Designing a nanobody against a Pseudomonas HEAT repeat protein

A tryptophan on a helix was the most distinctive residue of this binding site, which also included histidines, small nonpolar side chains and several loops. The target was a HEAT repeat domain-containing protein from an unclassified Pseudomonas, possibly a single domain of it, and the binder was a nanobody. All structures and effects on binding described here came from computer prediction, not from measurement.

Target sequence: MTSNLEQKVTSAIHAFCEAAIEKGTFASPAKKDHQLHKIMSTAVNELRTFGSYGLSALKDIMQHESPYVRIWAATEMLTNGDETAKAVLISLAAEEGLLGASAKAVLNEHVKGRLRSPFSVSKT

Starting nanobody: QVQLQESGGGLVQAGGSLRLSCAASGSISSTDNMGWYRQAPGKQREFVAISVGETTSYAGSVKGRFTISRDNAKNTVYLQMNSLEPEDTAVYYCNVFQDYRNYWGQGTQVTVSA

Predicted structure:
């Protein structure tokens, strides 16, 4: 029997990854793109309620096979002070297009002390 | 909210040229990422060119043939496509990435016949 906590974390991680991949893979209307981002925010906020167990799961997907997952997970973990996120973002900064440009911007904002989480608590 | 409208696509023979335009409505700063991507049937979206501030970057497959330019006063980005090849056939999408959000146009079809 899978624990309720393990099931919730697994579901949140799957939702996050699926939305991140779709957001990075397809050209979607703005409404759809922002809806995907809200799915990611909801997943991250739920993981935050599980303390270090939830954050550890998010940390693990910084090594996900998809760079579209890695960039968002690493950005969030960097706002939490996880130094291993820096190496992930440096590697992504070498990518062409939006991935590289975004990773570089995240690193720059971090150095300036201005990086904020992409998944701030949603207002109604 | 940013809305994007591409234009300038069409049918052209190999070796020909086309110029794509993308007009943006809404607030766009010169530091927002503006770029071009393309998607052929059955394939994933592919990076073509990006403009951030005064920096430009191109996919290797289009370097030397395509040129991105940006008119910030008109909130418009352009893609000049020269020496077109059949493998350039795709729907071309304009993109703005702002505050962790993507804005995409509806796309414009470019078809390059042999």
């Amino acid at each position: 029997m899978t624990s309720n906590l393990e099931q919730k974390v697994t579901s949140a991680i799957h939702a996050f990854c699926e939305a991140a991949i779709e957001k990075g893979t397809f050209a979607s209307p703005a409404k759809k793109d922002h809806q995907l981002h809200k799915i990611m925010s909801t997943a991250v906020n739920e993981l935050r309620t599980f303390g270090s167990y939830g954050l550890s799961a998010l940390k693990d997907i910084m090594q996900h096979e998809s760079p579209y997952v890695r960039i968002w997970a690493a950005t969030e973990m960097l706002t939490n002070g996880d130094e291993t996120a820096k190496a992930v973002l440096i590697s992504l900064a070498a990518e062409e297009g939006l991935l590289g440009a975004s990773a570089k911007a995240v690193l720059n904002e971090h150095v300036k002390g201005r990086l904020r989480s992409p998944f701030s608590v949603s207002k109604t | 909210q940013v809305q994007l409208q591409e234009s300038g696509g069409g049918l052209v023979q190999a070796g020909g040229s086309l110029r794509l335009s993308c007009a943006a409505s809404g607030s766009i700063s010169s530091t927002d990422n503006m770029g071009w991507y393309r998607q052929a049937p059955g394939k994933q979206r592919e990076f073509v060119a990006i403009s951030v501030g005064e920096t430009t970057s191109y996919a290797g497959s289009v370097k030397g043939r395509f040129t991105i330019s940006r008119d910030n006063a008109k909130n418009t980005v352009y893609l000049q496509m020269n020496s077109l090849e059949p493998e350039d056939t795709a729907v071309y999408y304009c993109n703005v990435f702002q505050d962790y959000r993507n804005y995409w146009g509806q796309g414009t079809q470019v078809t390059v016949s042999a």

Residues were numbered sequentially along each chain, without an antibody numbering scheme. At the start, the nanobody's CDR3 loop lay against the target's Trp72, Asp33, His34, His37 and Arg116, while residues from CDR1, CDR2 and the framework gathered around the target's Leu98. Each mutant carried one edit to the nanobody and was compared with the best design so far.

The first mutant changed tyrosine 100 to valine in CDR3, and predicted affinity decreased sharply. Tyr100 had packed against the target's Trp72 and Pro118, with hydrogen bonds to the backbone of Arg116 and from its own backbone to Lys23. The mutant could not be placed reliably on the target, probably because valine is too short to fill the space of the ring.

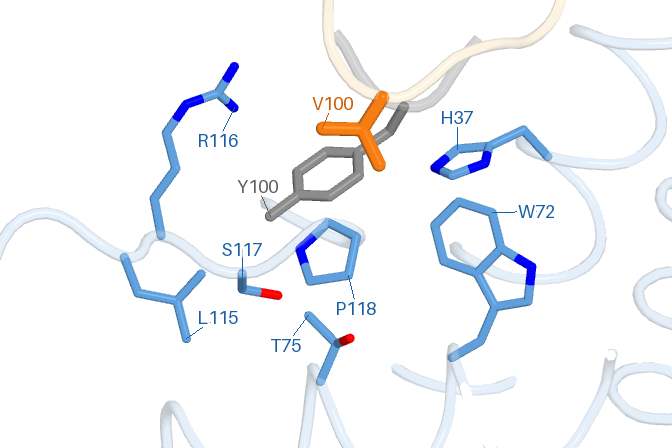
Tyrosine 100 to valine, laid onto the earlier pose near Trp72, Arg116 and Pro118, with the old side chain gray, the new one orange and target residues blue. Each close-up shows one of several predicted models, with close polar atoms joined by dashes; only those that persist from model to model count as bonds in the text.

Changing asparagine 95 to glutamate, at the base of CDR3, made the modelled interaction much weaker. Asn95 had only grazed the target's Leu98, and the mutant had no dependable binding pose. A charge may have been costly beside that leucine, though so faint a contact explained little.

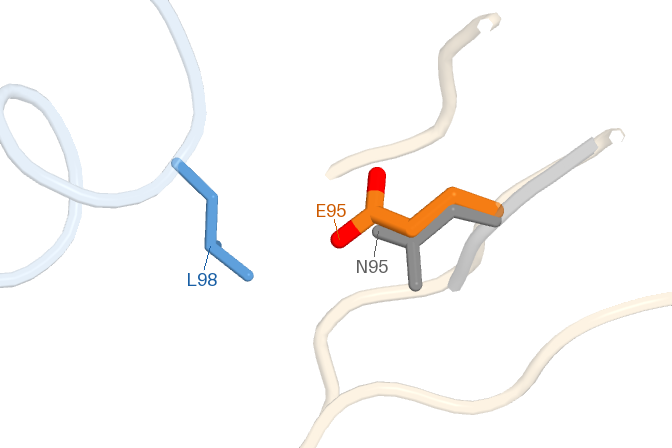
Asparagine 95 to glutamate, laid onto the earlier pose beside the target's Leu98.

Tyrosine 100 to leucine was predicted to be strongly deleterious. Again, no convincing complex formed. Leucine is larger than valine but has neither a flat ring nor a hydroxyl, so hydrophobicity alone seemed insufficient beside the target's Trp72 and Pro118.

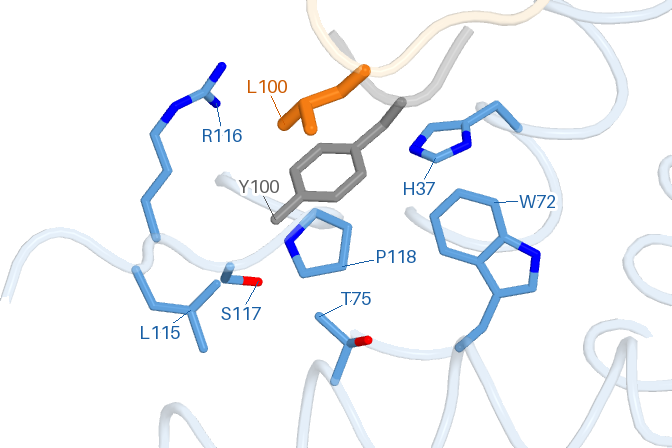
Tyrosine 100 to leucine, laid onto the earlier pose near the target's Trp72, Arg116 and Pro118.

The CDR3 edit aspartate 99 to glutamate was predicted to be roughly neutral, and it was not kept. Asp99 had formed a salt bridge with the target's Arg116, whereas the longer glutamate found no lasting partner. That bridge apparently contributed little, as often happens when water competes for both charges.

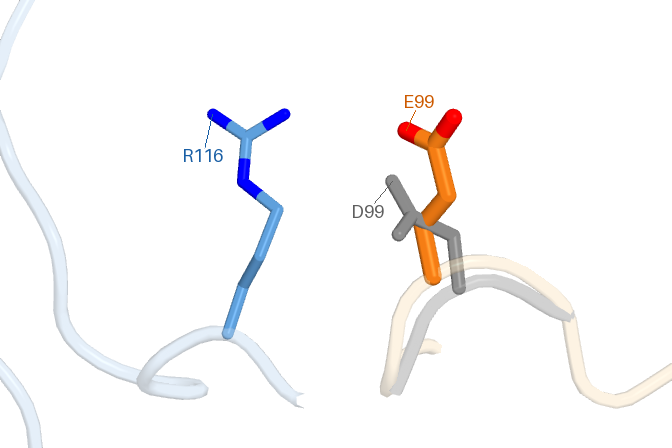
Aspartate 99 to glutamate, with the target's Arg116.

With tyrosine 103 to lysine, also in CDR3, predicted affinity fell steeply. The tyrosine had rested against the target's Ala30 and His34, and the lysine mutant's position on the target was uncertain. A flexible, charged chain was presumably a poor substitute for a ring on that helix.

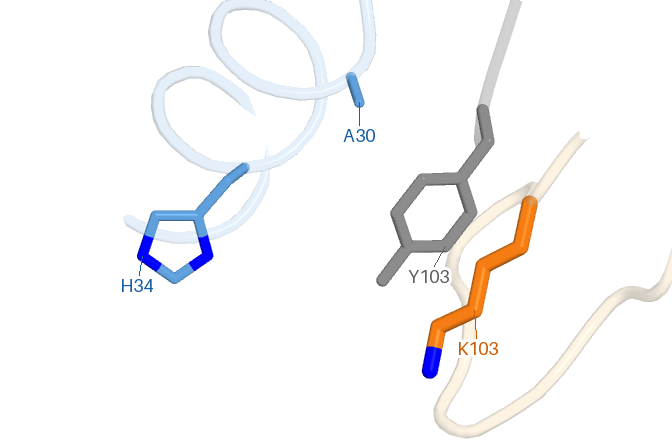
Tyrosine 103 to lysine, with the target's Ala30 and His34.

Changing arginine 101 to asparagine in CDR3 weakened the modelled interaction. Arg101 had lain against the target's His34 and His37 and hydrogen-bonded to the latter, but asparagine reached only His34. The nanobody's Tyr100 picked up contact with His37, while some framework and CDR3 contacts with the target's Glu96 and Leu98 disappeared. Arginine's length probably let it span both histidines.

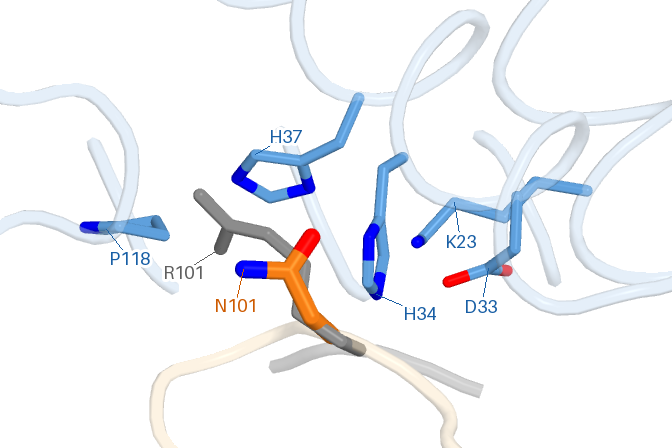
Arginine 101 to asparagine, with the target's Asp33, His34 and His37.

Threonine 55 to isoleucine, in CDR2, increased predicted affinity greatly, and this mutant became the best design so far. Threonine had made no consistent contact, whereas isoleucine packed against the target's Ala101, Lys104 and Ala105. Alanines and the hydrocarbon stem of a lysine offer a nonpolar surface, which likely suited the larger, greasier side chain.

The nanobody also shifted on the target, so the gain may not have been purely local. Its framework residues Tyr37, Gln44 and Phe47 gained contacts with the target's Ala27, Phe26 and Leu98, respectively. In exchange, Tyr37 and Phe97 let go of Leu98, and Phe47 left Glu96.

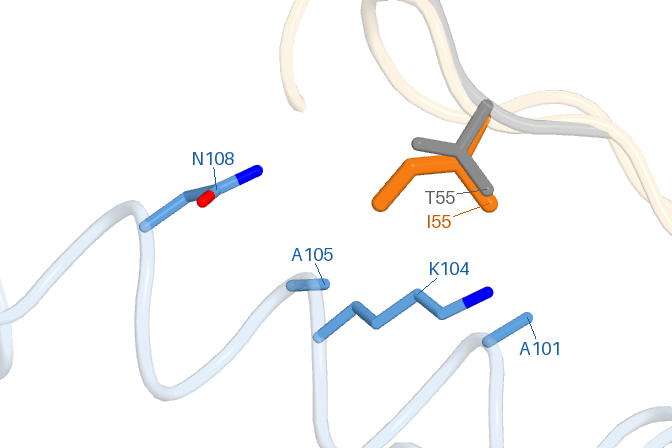
Threonine 55 to isoleucine, with the old binder laid onto the new pose near the target's Ala101, Lys104 and Ala105.

On this Ile55 background, asparagine 33 to proline in CDR1 was expected to hurt badly. The nanobody's Asn33 no longer held a steady contact, and proline merely brushed the target's Leu98. The new framework contacts with Ala27, Phe26 and Leu98 vanished while several starting contacts returned, suggesting that the nanobody had slipped back toward its earlier arrangement.

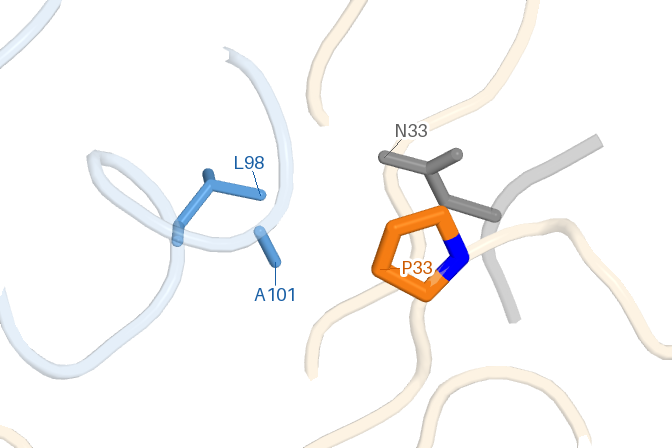
Asparagine 33 to proline, with the target's Leu98 and Ala101.

Isoleucine 50 to phenylalanine, in CDR2, brought a large decrease in predicted affinity. Ile50 had sat lightly on the target's Leu98 and Ala101, and the ring packed on both more fully. However, the nanobody's Gln44, Phe47 and Val52 lost their contacts with Phe26, Leu98 and Ala105. The extra bulk may have wedged neighbouring surfaces apart, a cost that new Tyr100 contacts did not offset.

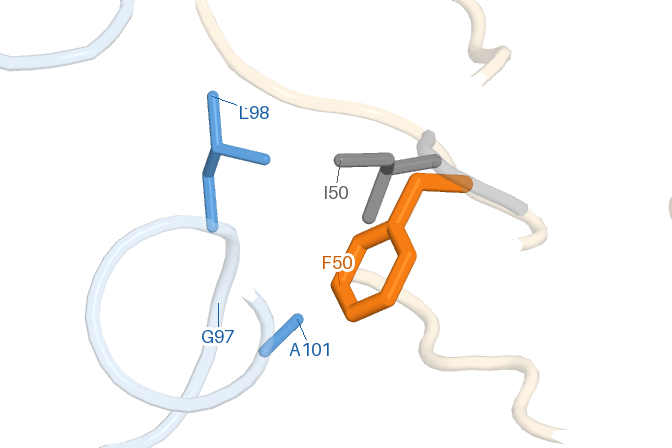
Isoleucine 50 to phenylalanine, with the target's Gly97, Leu98 and Ala101.

The modelled interaction became far weaker with asparagine 102 to serine in CDR3. Both residues used their backbone to hydrogen-bond to the target's Asp33 and His34, but only asparagine added a side-chain hydrogen bond to Asp33. Serine was probably too short to supply it. The nanobody's Gln44 also lost touch with the target's Phe26.

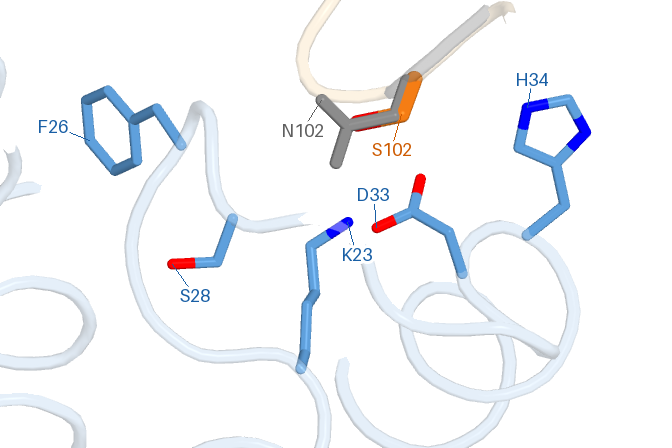
Asparagine 102 to serine, with the target's Asp33 and His34.

Serine 57 to tyrosine, in CDR2, was predicted to be highly deleterious. Ser57 had hydrogen-bonded to the backbone of the target's Gly97, whereas tyrosine only leaned on that residue, and the nanobody's Ile55 came away from Ala101. Glycine leaves its backbone accessible, which likely favored a small polar partner.

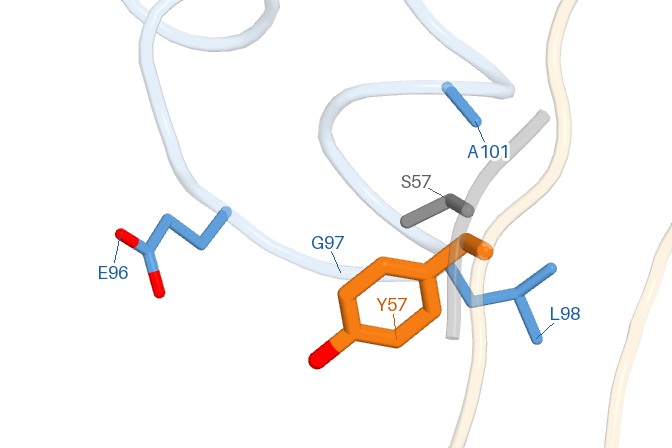
Serine 57 to tyrosine, with the target's Gly97, Leu98 and Ala101.

Changing isoleucine 55 to tyrosine lowered predicted affinity markedly. The ring kept contact with the target's Ala101 and Lys104 but missed Ala105, and the framework contacts gained with Ile55 were lost. Taken with threonine, this suggested that the patch suited a nonpolar side chain of moderate size.

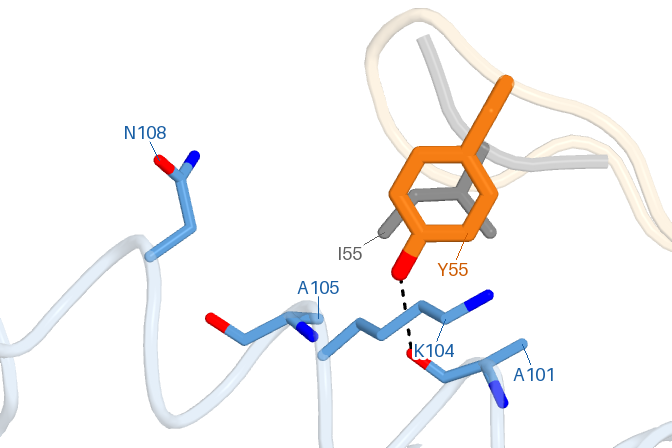
Isoleucine 55 to tyrosine, with the target's Ala101, Lys104 and Ala105.

Phenylalanine 97 to glutamate, in CDR3, was expected to help, and it joined Ile55 in the best design so far. Phe97 had packed against the target's Trp72, while glutamate made no persistent contact. The nanobody's Ile50 settled onto the target's Leu98. Removing the ring may have allowed a better fit, but the contacts did not clearly explain the gain.

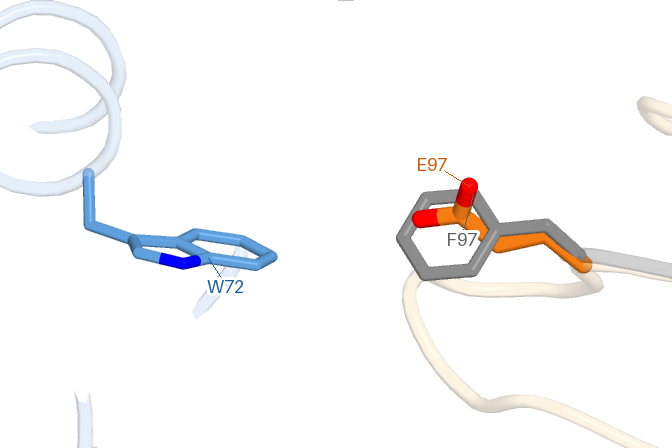
Phenylalanine 97 to glutamate, with the target's Trp72.

Asparagine 33 to proline was then tried with Glu97 present, and predicted affinity increased, so the edit was carried forward. Neither residue at this position touched the target steadily. Elsewhere, the nanobody's Thr31 reached the target's Glu109 and Ile55 regained contact with Ala105, while Ile50 eased off Leu98. Proline restricts the backbone and may have reshaped CDR1. The same edit had been expected to hurt with Phe97 present, so its effect appeared to depend on position 97.

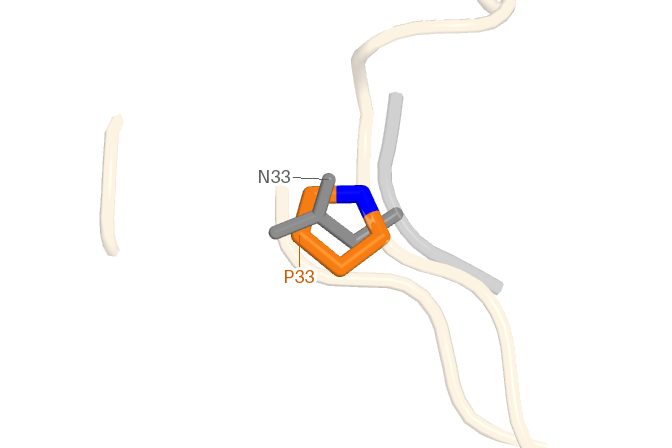
Asparagine 33 to proline, with no target residue near enough to be drawn.

Asparagine 102 to aspartate made the modelled interaction much weaker. The backbone hydrogen bonds at this position survived, but the side-chain bond to the target's Asp33 gave way to two negative charges close together. The nanobody also lost the Asp99 salt bridge to Arg116 and the Tyr100 backbone bond to Lys23. Like serine, aspartate failed to donate to Asp33, and it probably added repulsion.

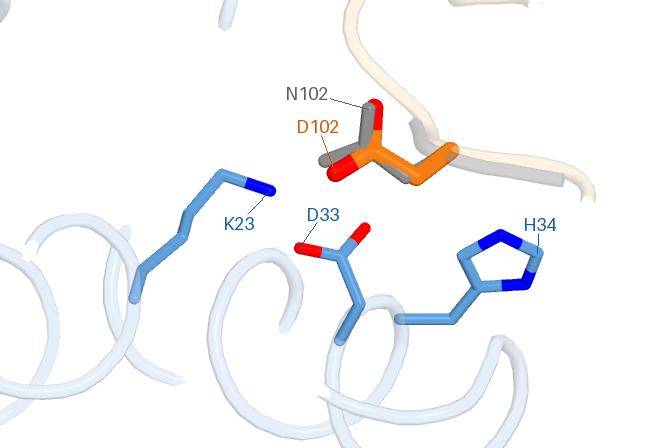
Asparagine 102 to aspartate, with the target's Lys23, Asp33 and His34.

Predicted affinity decreased with tyrosine 100 to phenylalanine, though less severely than with valine or leucine earlier. The ring still packed against the target's His37, Trp72 and Pro118, and the backbone bond to Lys23 remained. The hydrogen bond to the backbone of Arg116 was gone, suggesting that the ring did much of the work and the hydroxyl added to it.

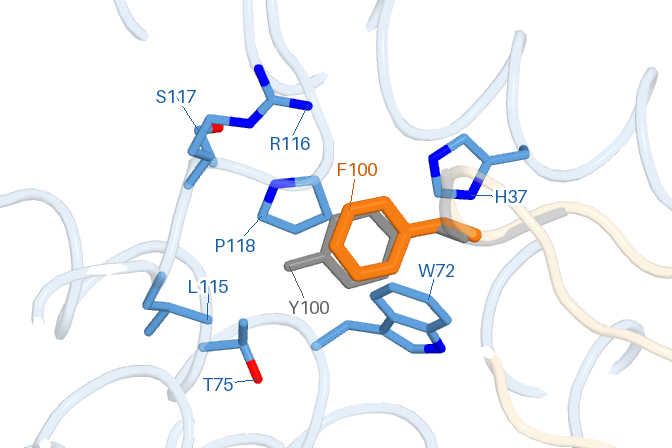
Tyrosine 100 to phenylalanine, with the target's His37, Trp72, Arg116 and Pro118.

Tyrosine 100 to methionine was expected to hurt severely. No trustworthy pose emerged, as with the other nonaromatic replacements. Methionine is long, but its flexible chain apparently could not stand in for a flat ring among the target's His37, Trp72 and Pro118.

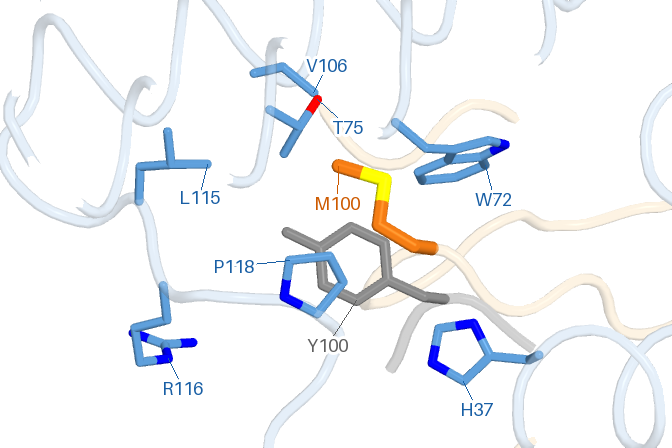
Tyrosine 100 to methionine, with the target's His37, Trp72 and Pro118.

Tyrosine 103 to lysine, repeated on the current background, was again predicted to be strongly deleterious. This time the complex could be modelled, and lysine made no stable contact where tyrosine had packed against the target's His34. That supported the inference that the ring mattered there.

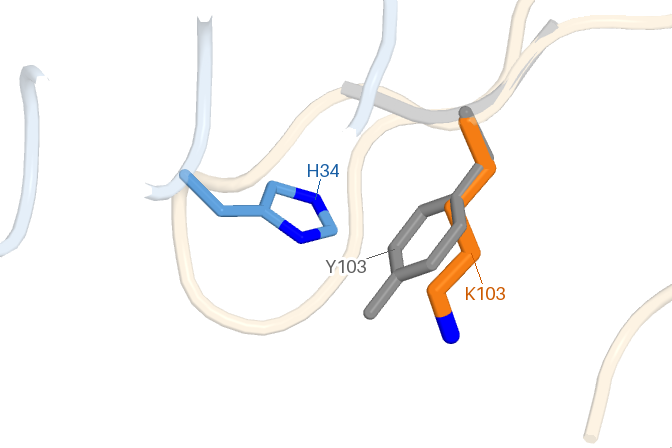
Tyrosine 103 to lysine, with the target's His34.

The best design overall combined threonine 55 to isoleucine, phenylalanine 97 to glutamate and asparagine 33 to proline. Its predicted affinity was far higher than that of the starting nanobody, and its interface was modelled with confidence.

Final nanobody: QVQLQESGGGLVQAGGSLRLSCAASGSISSTDPMGWYRQAPGKQREFVAISVGEITSYAGSVKGRFTISRDNAKNTVYLQMNSLEPEDTAVYYCNVEQDYRNYWGQGTQVTVSA

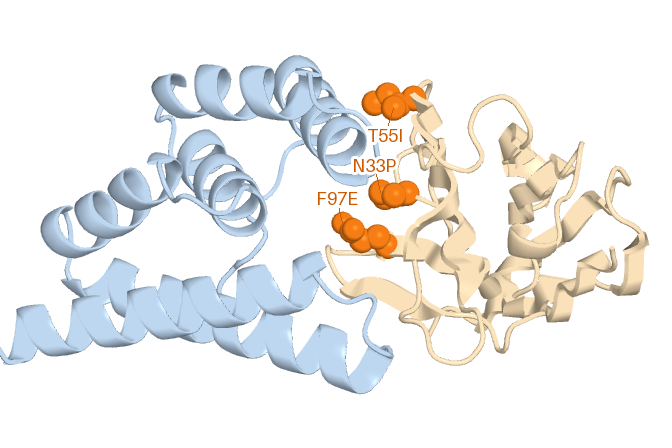
The whole final complex, with the target pale blue, the nanobody pale orange and the side chains that differ from the start as orange spheres.

For this target, the predictions favored an interface carried by CDR3 and CDR2. In the nanobody's CDR3, they favored tyrosine at 100, with its ring against the target's His37, Trp72 and Pro118 and its hydroxyl toward the Arg116 backbone. They also favored a long arginine at 101 across His34 and His37, an asparagine donor at 102 for Asp33, and tyrosine at 103 against His34. In CDR2, the preference was for isoleucine at 55 on the target's Ala101, Lys104 and Ala105, and a small serine at 57 for the Gly97 backbone. Glutamate at nanobody position 97 was favored, and proline at 33 only alongside it.

The predictions argued against nonaromatic residues at nanobody position 100, bulky rings at 50, 55 and 57, shorter side chains at 101 and 102, negative charge at 95 and 102, and lysine at 103.